# Mutating a minibinder against a Ni,Fe-hydrogenase maturation factor

Target sequence: MSAAPPPHLLVIGYGNTLRRDDGVGPRVAAAVGAMNLPGVQALAQHQLVPELAEPVANAAAVIFVDADVNAQGEIALREVMARGEGEVFAHAADPSSLLALAGQLFGRQPPAWTLSIPVADLGFGEGVSPRAEAGFQVALELIRAHARQFGHSRD

Starting binder: SEEREKLIKEDKEFQKRIKELLENGEAEEAVKYFKEHNPPDNYVAAFKVVKLVEKHNDPKFNELKEAAKEVIDKLSKLLPGSRVLSKIKEIVNR

Co-folded model of the target and the binder:
Amino acid sequence: MSAAPPPHLLVIGYGNTLRRDDGVGPRVAAAVGAMNLPGVQALAQHQLVPELAEPVANAAAVIFVDADVNAQGEIALREVMARGEGEVFAHAADPSSLLALAGQLFGRQPPAWTLSIPVADLGFGEGVSPRAEAGFQVALELIRAHARQFGHSRD
Amino acid sequence: SEEREKLIKEDKEFQKRIKELLENGEAEEAVKYFKEHNPPDNYVAAFKVVKLVEKHNDPKFNELKEAAKEVIDKLSKLLPGSRVLSKIKEIVNR
């Protein structure tokens, strides 16, 4: 039973890396993983899937990172509210549904946030626009700052 | 993104129709609809159907519940490493 302890912070970056800026979420997750921050784990995903309910339930906190072509304001961590049991989507395709599923199956719903990065270009191809690149850098700073809060708030 | 929105819309329509059939007492049509419209690999949708039938608590829908459990049981054999599916199977078979 000496498995690694659950992370204090789980970062899940999701999106399609073959669609230019839609790959910014997975890029954030990869960069966070490379930082090797204590108590922080990162997962890069093409999409949210039900299988993520267990790592979500086991983490002390979760940040979901994706692209947002409809960006309407500053990039910020925004708190996720779990959907009601009857509103959980069958594919668990969004953070609120996945958090609800975690509660239903594993009895835990950690505090969670979304970080939606404003983007401009979802065309086919790799690479990201200057807007997505700027948002990527801001996202890393916000995640690093948030990780410090959870690292210091443990008893 | 467009694919994700289509899947969400399809799930909402599926859930709405199952709920309507439950409320109207149409057990045979509910089984037919489930078998025709639930993709064989969508175990979360099957799980939600089991929970809806349990909440509705009417024995005439037991065949629907068993059809949904069958999807879960079959997929658990195909995906033995899925802890989420194993947990769902455990829950529906209590």

The target is a HypF-associated Ni,Fe-hydrogenase maturation factor from Verrucomicrobiota, and the binder is a helical protein of 94 residues. The site includes a target loop running through V88, F89, A90 and H91, alongside helices that present acidic E51 and E54 and nonpolar P50, L105 and F106. Binder helices 1, 3 and 5 face this surface.

Every structure and binding verdict here is computed, not measured. Each round is compared with the reference, the best design so far. Below, residues belong to the binder unless marked as the target's.

## Round 1: R4I+L7Y+Y43N

In helix 1, R4 rests on target A93 and L7 on target H91. Y43, in helix 3, touches target P50 and hydrogen-bonds to target E51. Once these mutations are in, predicted affinity is far lower. The model cannot place the binder reliably, so no single mutation can be blamed.

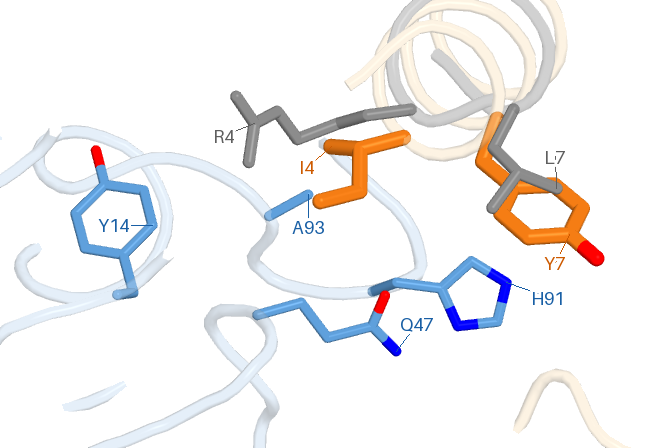
R4I and L7Y near target Y14, Q47, H91 and A93, with old side chains gray, new ones orange and target residues blue. Dashes in these pictures mark polar contacts in a single prediction; the description keeps to bonds found in a majority of the models.

## Round 2: R4Y+I91N

R4 lies against target A93, and I91 in helix 5 against target L105. Think of this pair as a predicted downgrade. Y4 hydrogen-bonds to target Q47, but N91 only grazes target Q104, and Y43 leaves target P50. The lost nonpolar packing may outweigh the new bond.

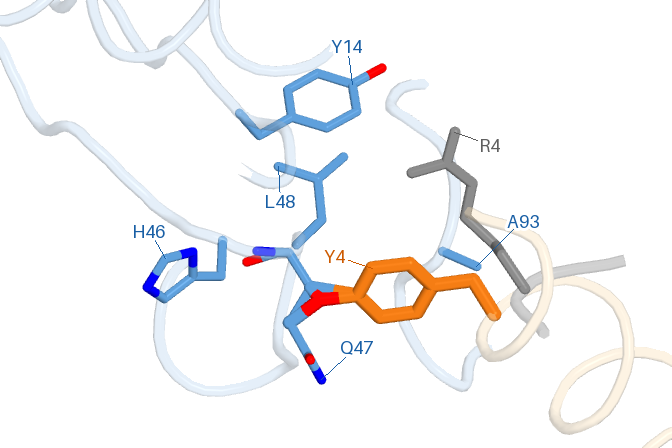
R4Y beside target Y14, H46, Q47 and A93.

## Round 3: I8F+V84W

I8 in helix 1 meets target F89, while V84 in helix 5 sits among target P50, E51 and F106. The mutations leave a much weaker binder in the model. No dependable pose emerges, perhaps because one or both rings are too bulky.

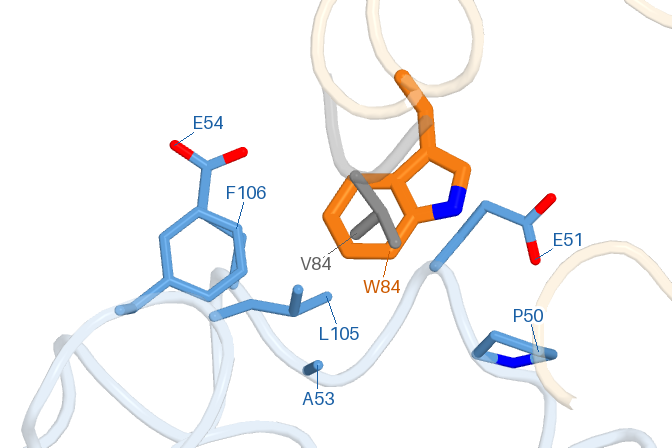
V84W among target P50, E51, E54 and F106.

## Round 4: I8L+V44Y

I8 contacts target F89, and V44 in helix 3 fits against target P50 and A90. With both replaced, expected affinity falls sharply. The binding geometry is uncertain, though tyrosine plausibly crowds a space that suits valine.

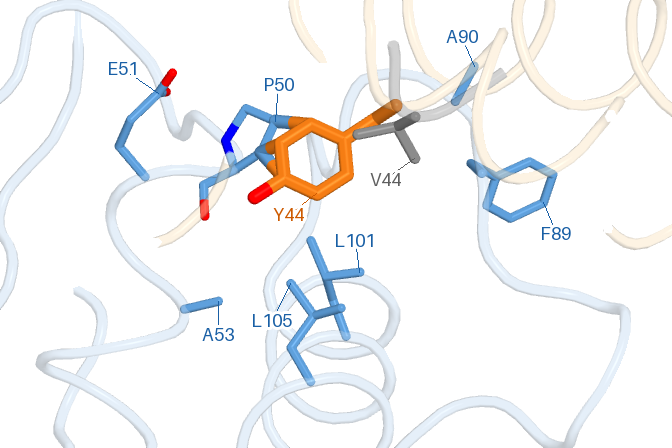
V44Y with target P50, F89, A90 and L101.

## Round 5: V44I+K87Y

V44 touches target P50 and A90, and K87 in helix 5 lies along target L105 and F106. Consider this a major downgrade to modeled binding. There is no trustworthy complex whose contacts could explain it.

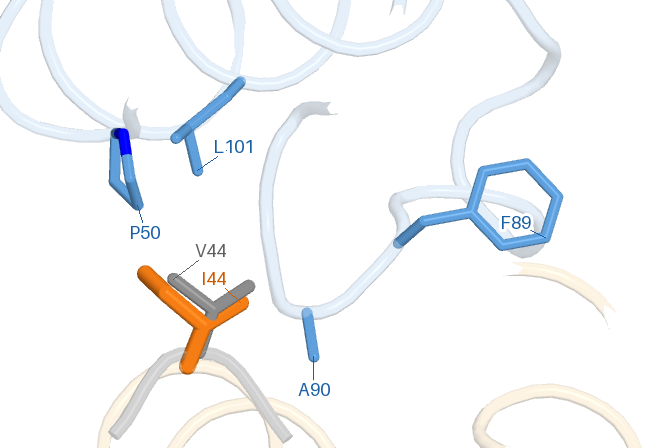
V44I near target P50, F89, A90 and L101.

## Round 6: L7T+R83H

L7 leans on target H91, and R83 in helix 5 forms a salt bridge with target E54. The pair leaves a binder predicted to be about equally good, and the starting design remains the reference. T7 hardly reaches target H91, H83 hydrogen-bonds to target E54, and R4 gains packing with target Y14 and a salt bridge to target D66. Gains and losses may cancel.

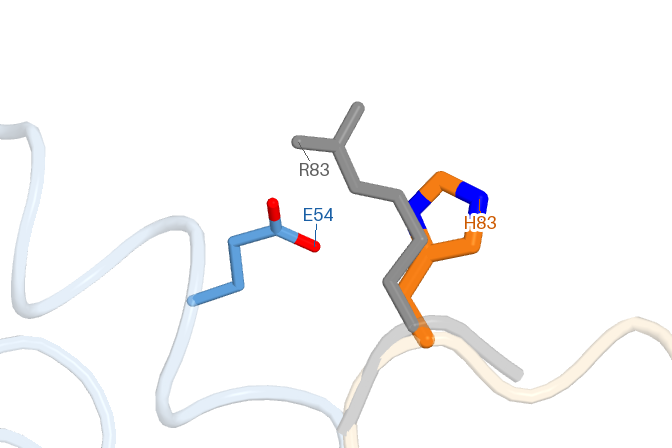
R83H next to target E54.

## Round 7: I8L+F47E+R83Q

I8 meets target F89, F47 in helix 3 covers target L105, and R83 pairs with target E54. Once all three change, computed affinity is far lower. No reliable pose results. Putting a carboxylate against leucine while removing a salt bridge is a plausible cause.

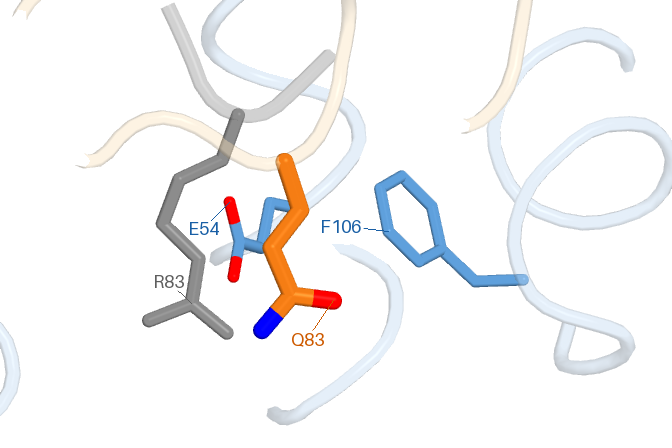
R83Q with target E54 and F106.

## Round 8: S82N+I88A

S82, in the loop before helix 5, just brushes target E51, while I88 in that helix contacts target L105. Think of the pair as a predicted upgrade, and as the new reference. N82 packs against target E51 and hydrogen-bonds to it, probably because asparagine reaches farther than serine. A88 nearly loses target L105, but V44 gains target L101 and F47 gains target Q104, as Y43 comes off target P50. Either mutation could be responsible.

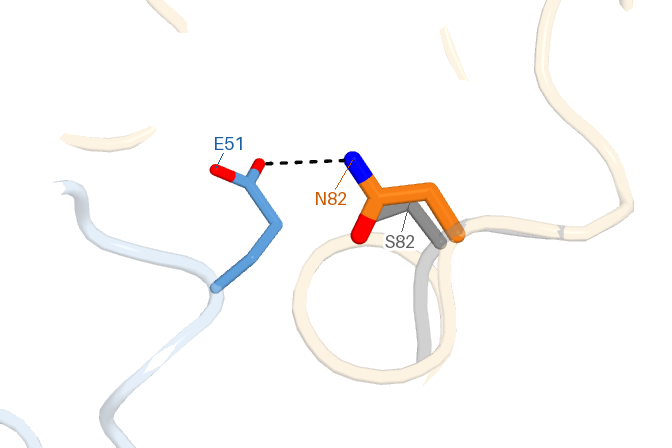
S82N beside target E51.

## Round 9: V44I+N82Q

V44 now sits among target P50, A90 and L101, and N82 bonds to target E51. Adding a carbon to each leaves a much weaker predicted binder. I44 keeps the same neighbors, whereas Q82 scarcely meets target E51. The lost hydrogen bond is a likely cost, although I44 could also be a strained fit.

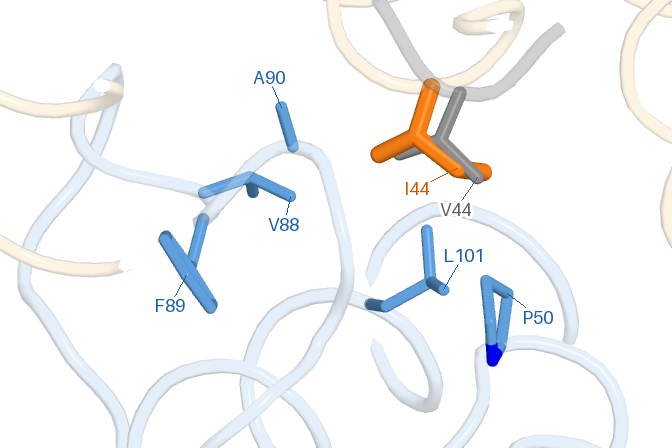
V44I among target P50, V88, F89, A90 and L101.

## Round 10: K19S+N42L+R83Y

K19 in helix 1 has no lasting contact, loop residue N42 grazes target A90, and R83 bridges to target E54. With these mutations in place, expected affinity is far lower. The model finds no convincing arrangement. Charge loss alone seems an incomplete explanation, since histidine was tolerated at 83 in round 6.

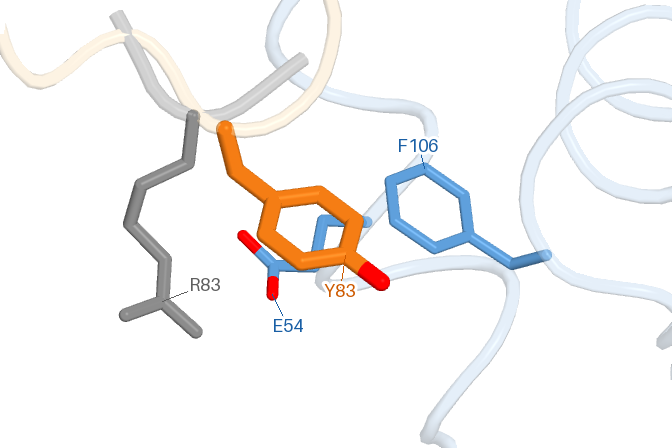
R83Y, overlaid on the reference pose, near target E54 and F106.

## Round 11: L7G+V44A

L7 only skims target H91 here, and V44 contacts target P50, A90 and L101. Read this as a large downgrade to predicted binding. G7 has no stable contact, and A44 retains only target P50. Y43 regains target P50, but N82 stops packing against target E51. Alanine probably underfills the space, and glycine may loosen helix 1.

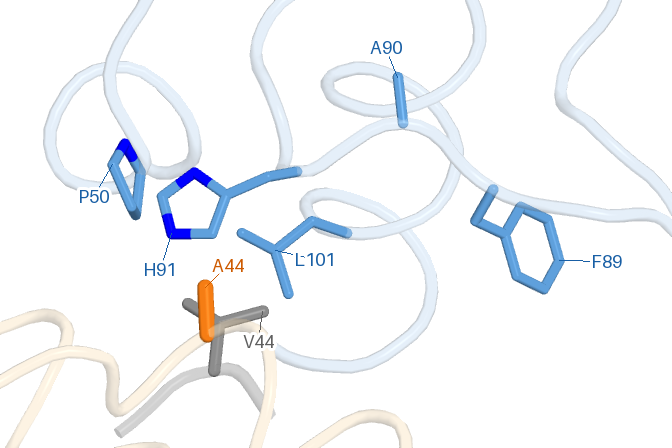
V44A with target P50, A90, H91 and L101.

## Round 12: R4M+V44H

R4 touches target A93, and V44 nestles against target P50, A90 and L101. These replacements leave the binder far weaker by prediction. Its placement is unresolved, but a polar ring would likely suit these nonpolar neighbors of position 44 poorly.

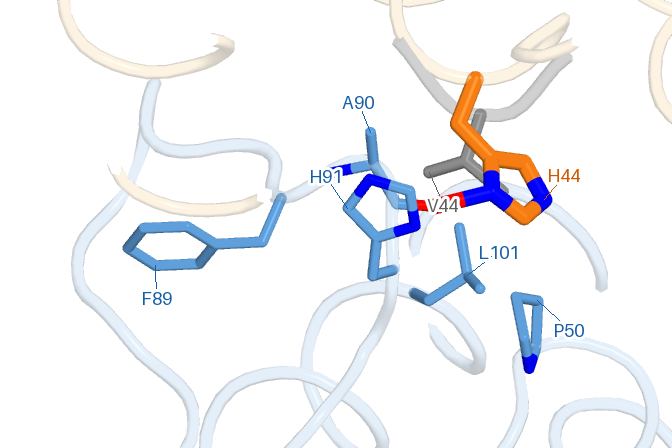
V44H near target P50, F89, A90 and L101.

## Round 13: K48A+S86K

K48 in helix 3 lies against target V88 and hydrogen-bonds to its backbone, while S86 in helix 5 has no regular partner. Once both change, predicted affinity is higher, and this becomes the reference. A48 touches target V88 lightly, and K86 makes no steady contact. Q15 now packs against target V88 and bonds to its backbone, D11 bonds to the backbone of target H91, and K12 leaves target F89. Trimming K48 may let helix 1 settle against the loop, though K86 could contribute too.

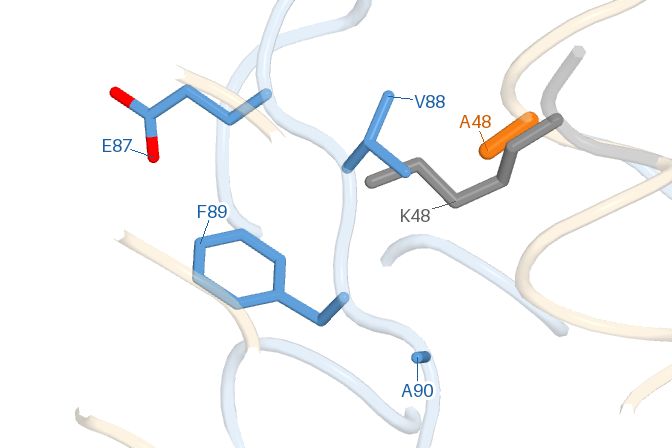
K48A beside target E87, V88, F89 and A90.

## Round 14: D11A+K19L

In helix 1, D11 sits against target F89, A90 and H91, hydrogen-bonding to the backbone of the latter two. K19 now bonds to the backbone of target G86. Think of this as a severe downgrade in the model. No credible pose remains, plausibly because neither new side chain can form those bonds.

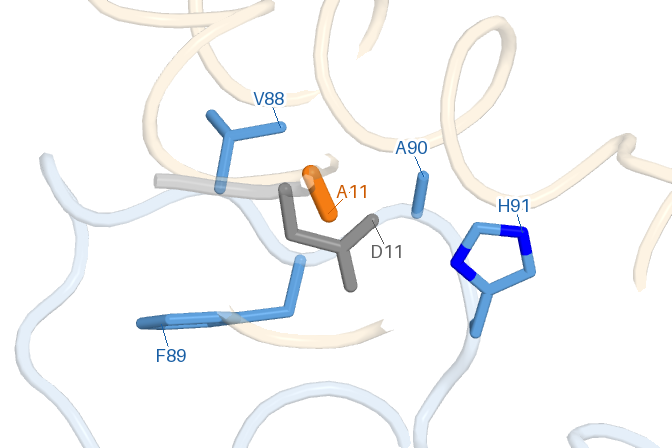
D11A, overlaid on the reference pose, with target V88, F89, A90 and H91.

## Round 15: R17K+L79K+K87R

R17 in helix 1 and loop residue L79 lack consistent target contacts, while K87 rests on target L105 and F106. The trio leaves a stronger predicted binder, which takes over as the reference. R87 keeps that packing and adds a hydrogen bond to the backbone of target L105, while K17 and K79 stay unengaged. The new bond offers an explanation, but no variant isolates it.

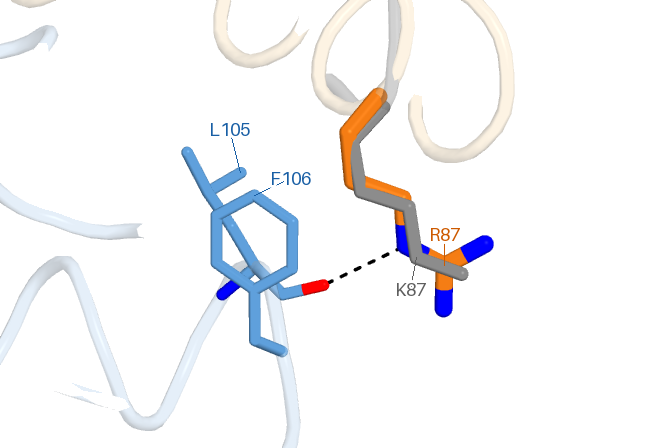
K87R against target L105 and F106.

## Round 16: K12E+K17E+E26K

K12 and K17 in helix 1 and E26 in a loop have no persistent target partners. With their charges reversed, computed affinity is essentially unchanged, and the reference stays. The new residues also make no lasting contact, which probably explains the indifference.

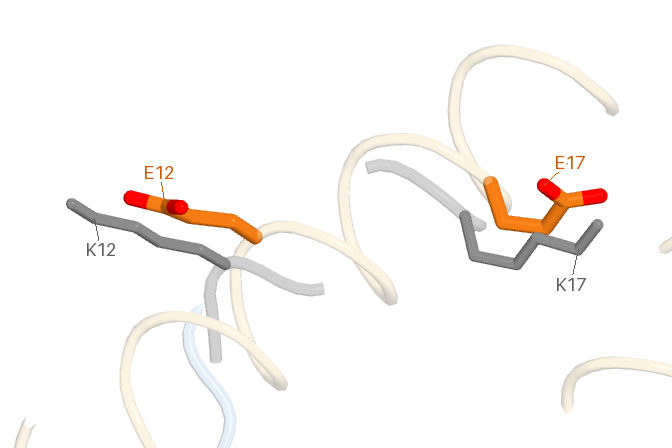
K12E and K17E, with no target residue close enough to draw.

## Round 17: E5N+R83K+R87Y

E5 in helix 1 is off the interface, and R83 pairs with target E54. R87 contacts target L105 and F106 and bonds to the backbone of the former. Count this as a predicted downgrade. N5 stays unengaged and K83 preserves the salt bridge, but Y87 holds only target F106. Losing the grip on target L105 seems the likeliest cost.

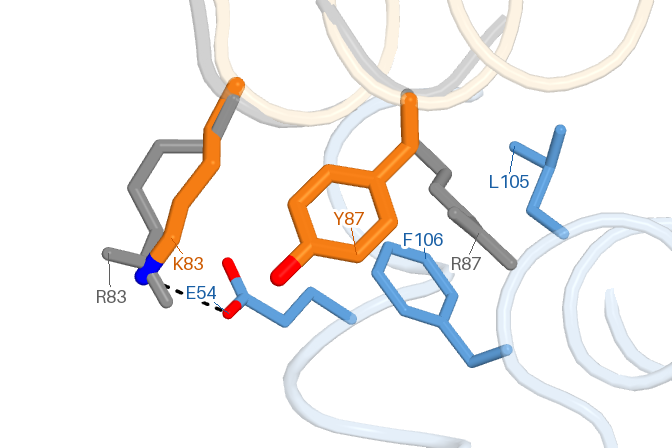
R87Y and R83K with target E54, L105 and F106.

## The final design and what the target wants

The best design comes from round 15 and carries R17K+K48A+L79K+S82N+S86K+K87R+I88A. It is predicted to bind far better than the start, with a confidently modeled interface.

Final sequence: SEEREKLIKEDKEFQKKIKELLENGEAEEAVKYFKEHNPPDNYVAAFAVVKLVEKHNDPKFNELKEAAKEVIDKLSKLKPGNRVLKRAKEIVNR

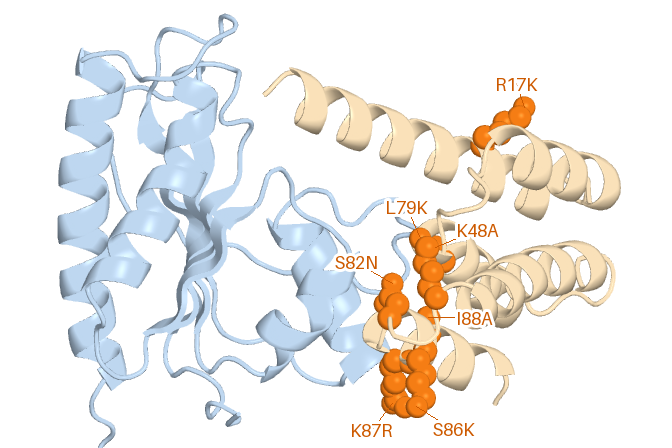
The whole final complex, with the target pale blue, the binder pale orange and side chains that differ from the start as orange spheres.

The predictions favor a compact nonpolar center, with V44 against target P50, F89 and A90, V84 against target F106, and F47 and I91 over target L105. Every variant replacing V44, whether with something larger or smaller, fares much worse, although each carries another mutation too.

Around that center, they favor polar side chains with suitable reach. D11, Q15 and N42 bond to the backbone of the target loop at V88 and A90, with a small residue at binder position 48 nearby. Y43 and N82 bond to target E51, and R87 to the backbone of target L105. Position 83 appears to want a cation or compact hydrogen-bond donor for target E54, and R4 pairs with target D22 and D66.

Because mutations always come in groups, these preferences are inferences. They argue against bulky rings at 44 and 84, tyrosine at 87, polar replacements at 47 and 91, and removing the hydrogen bonds made by D11 or N82. Reversing charges away from the interface shows no predicted benefit.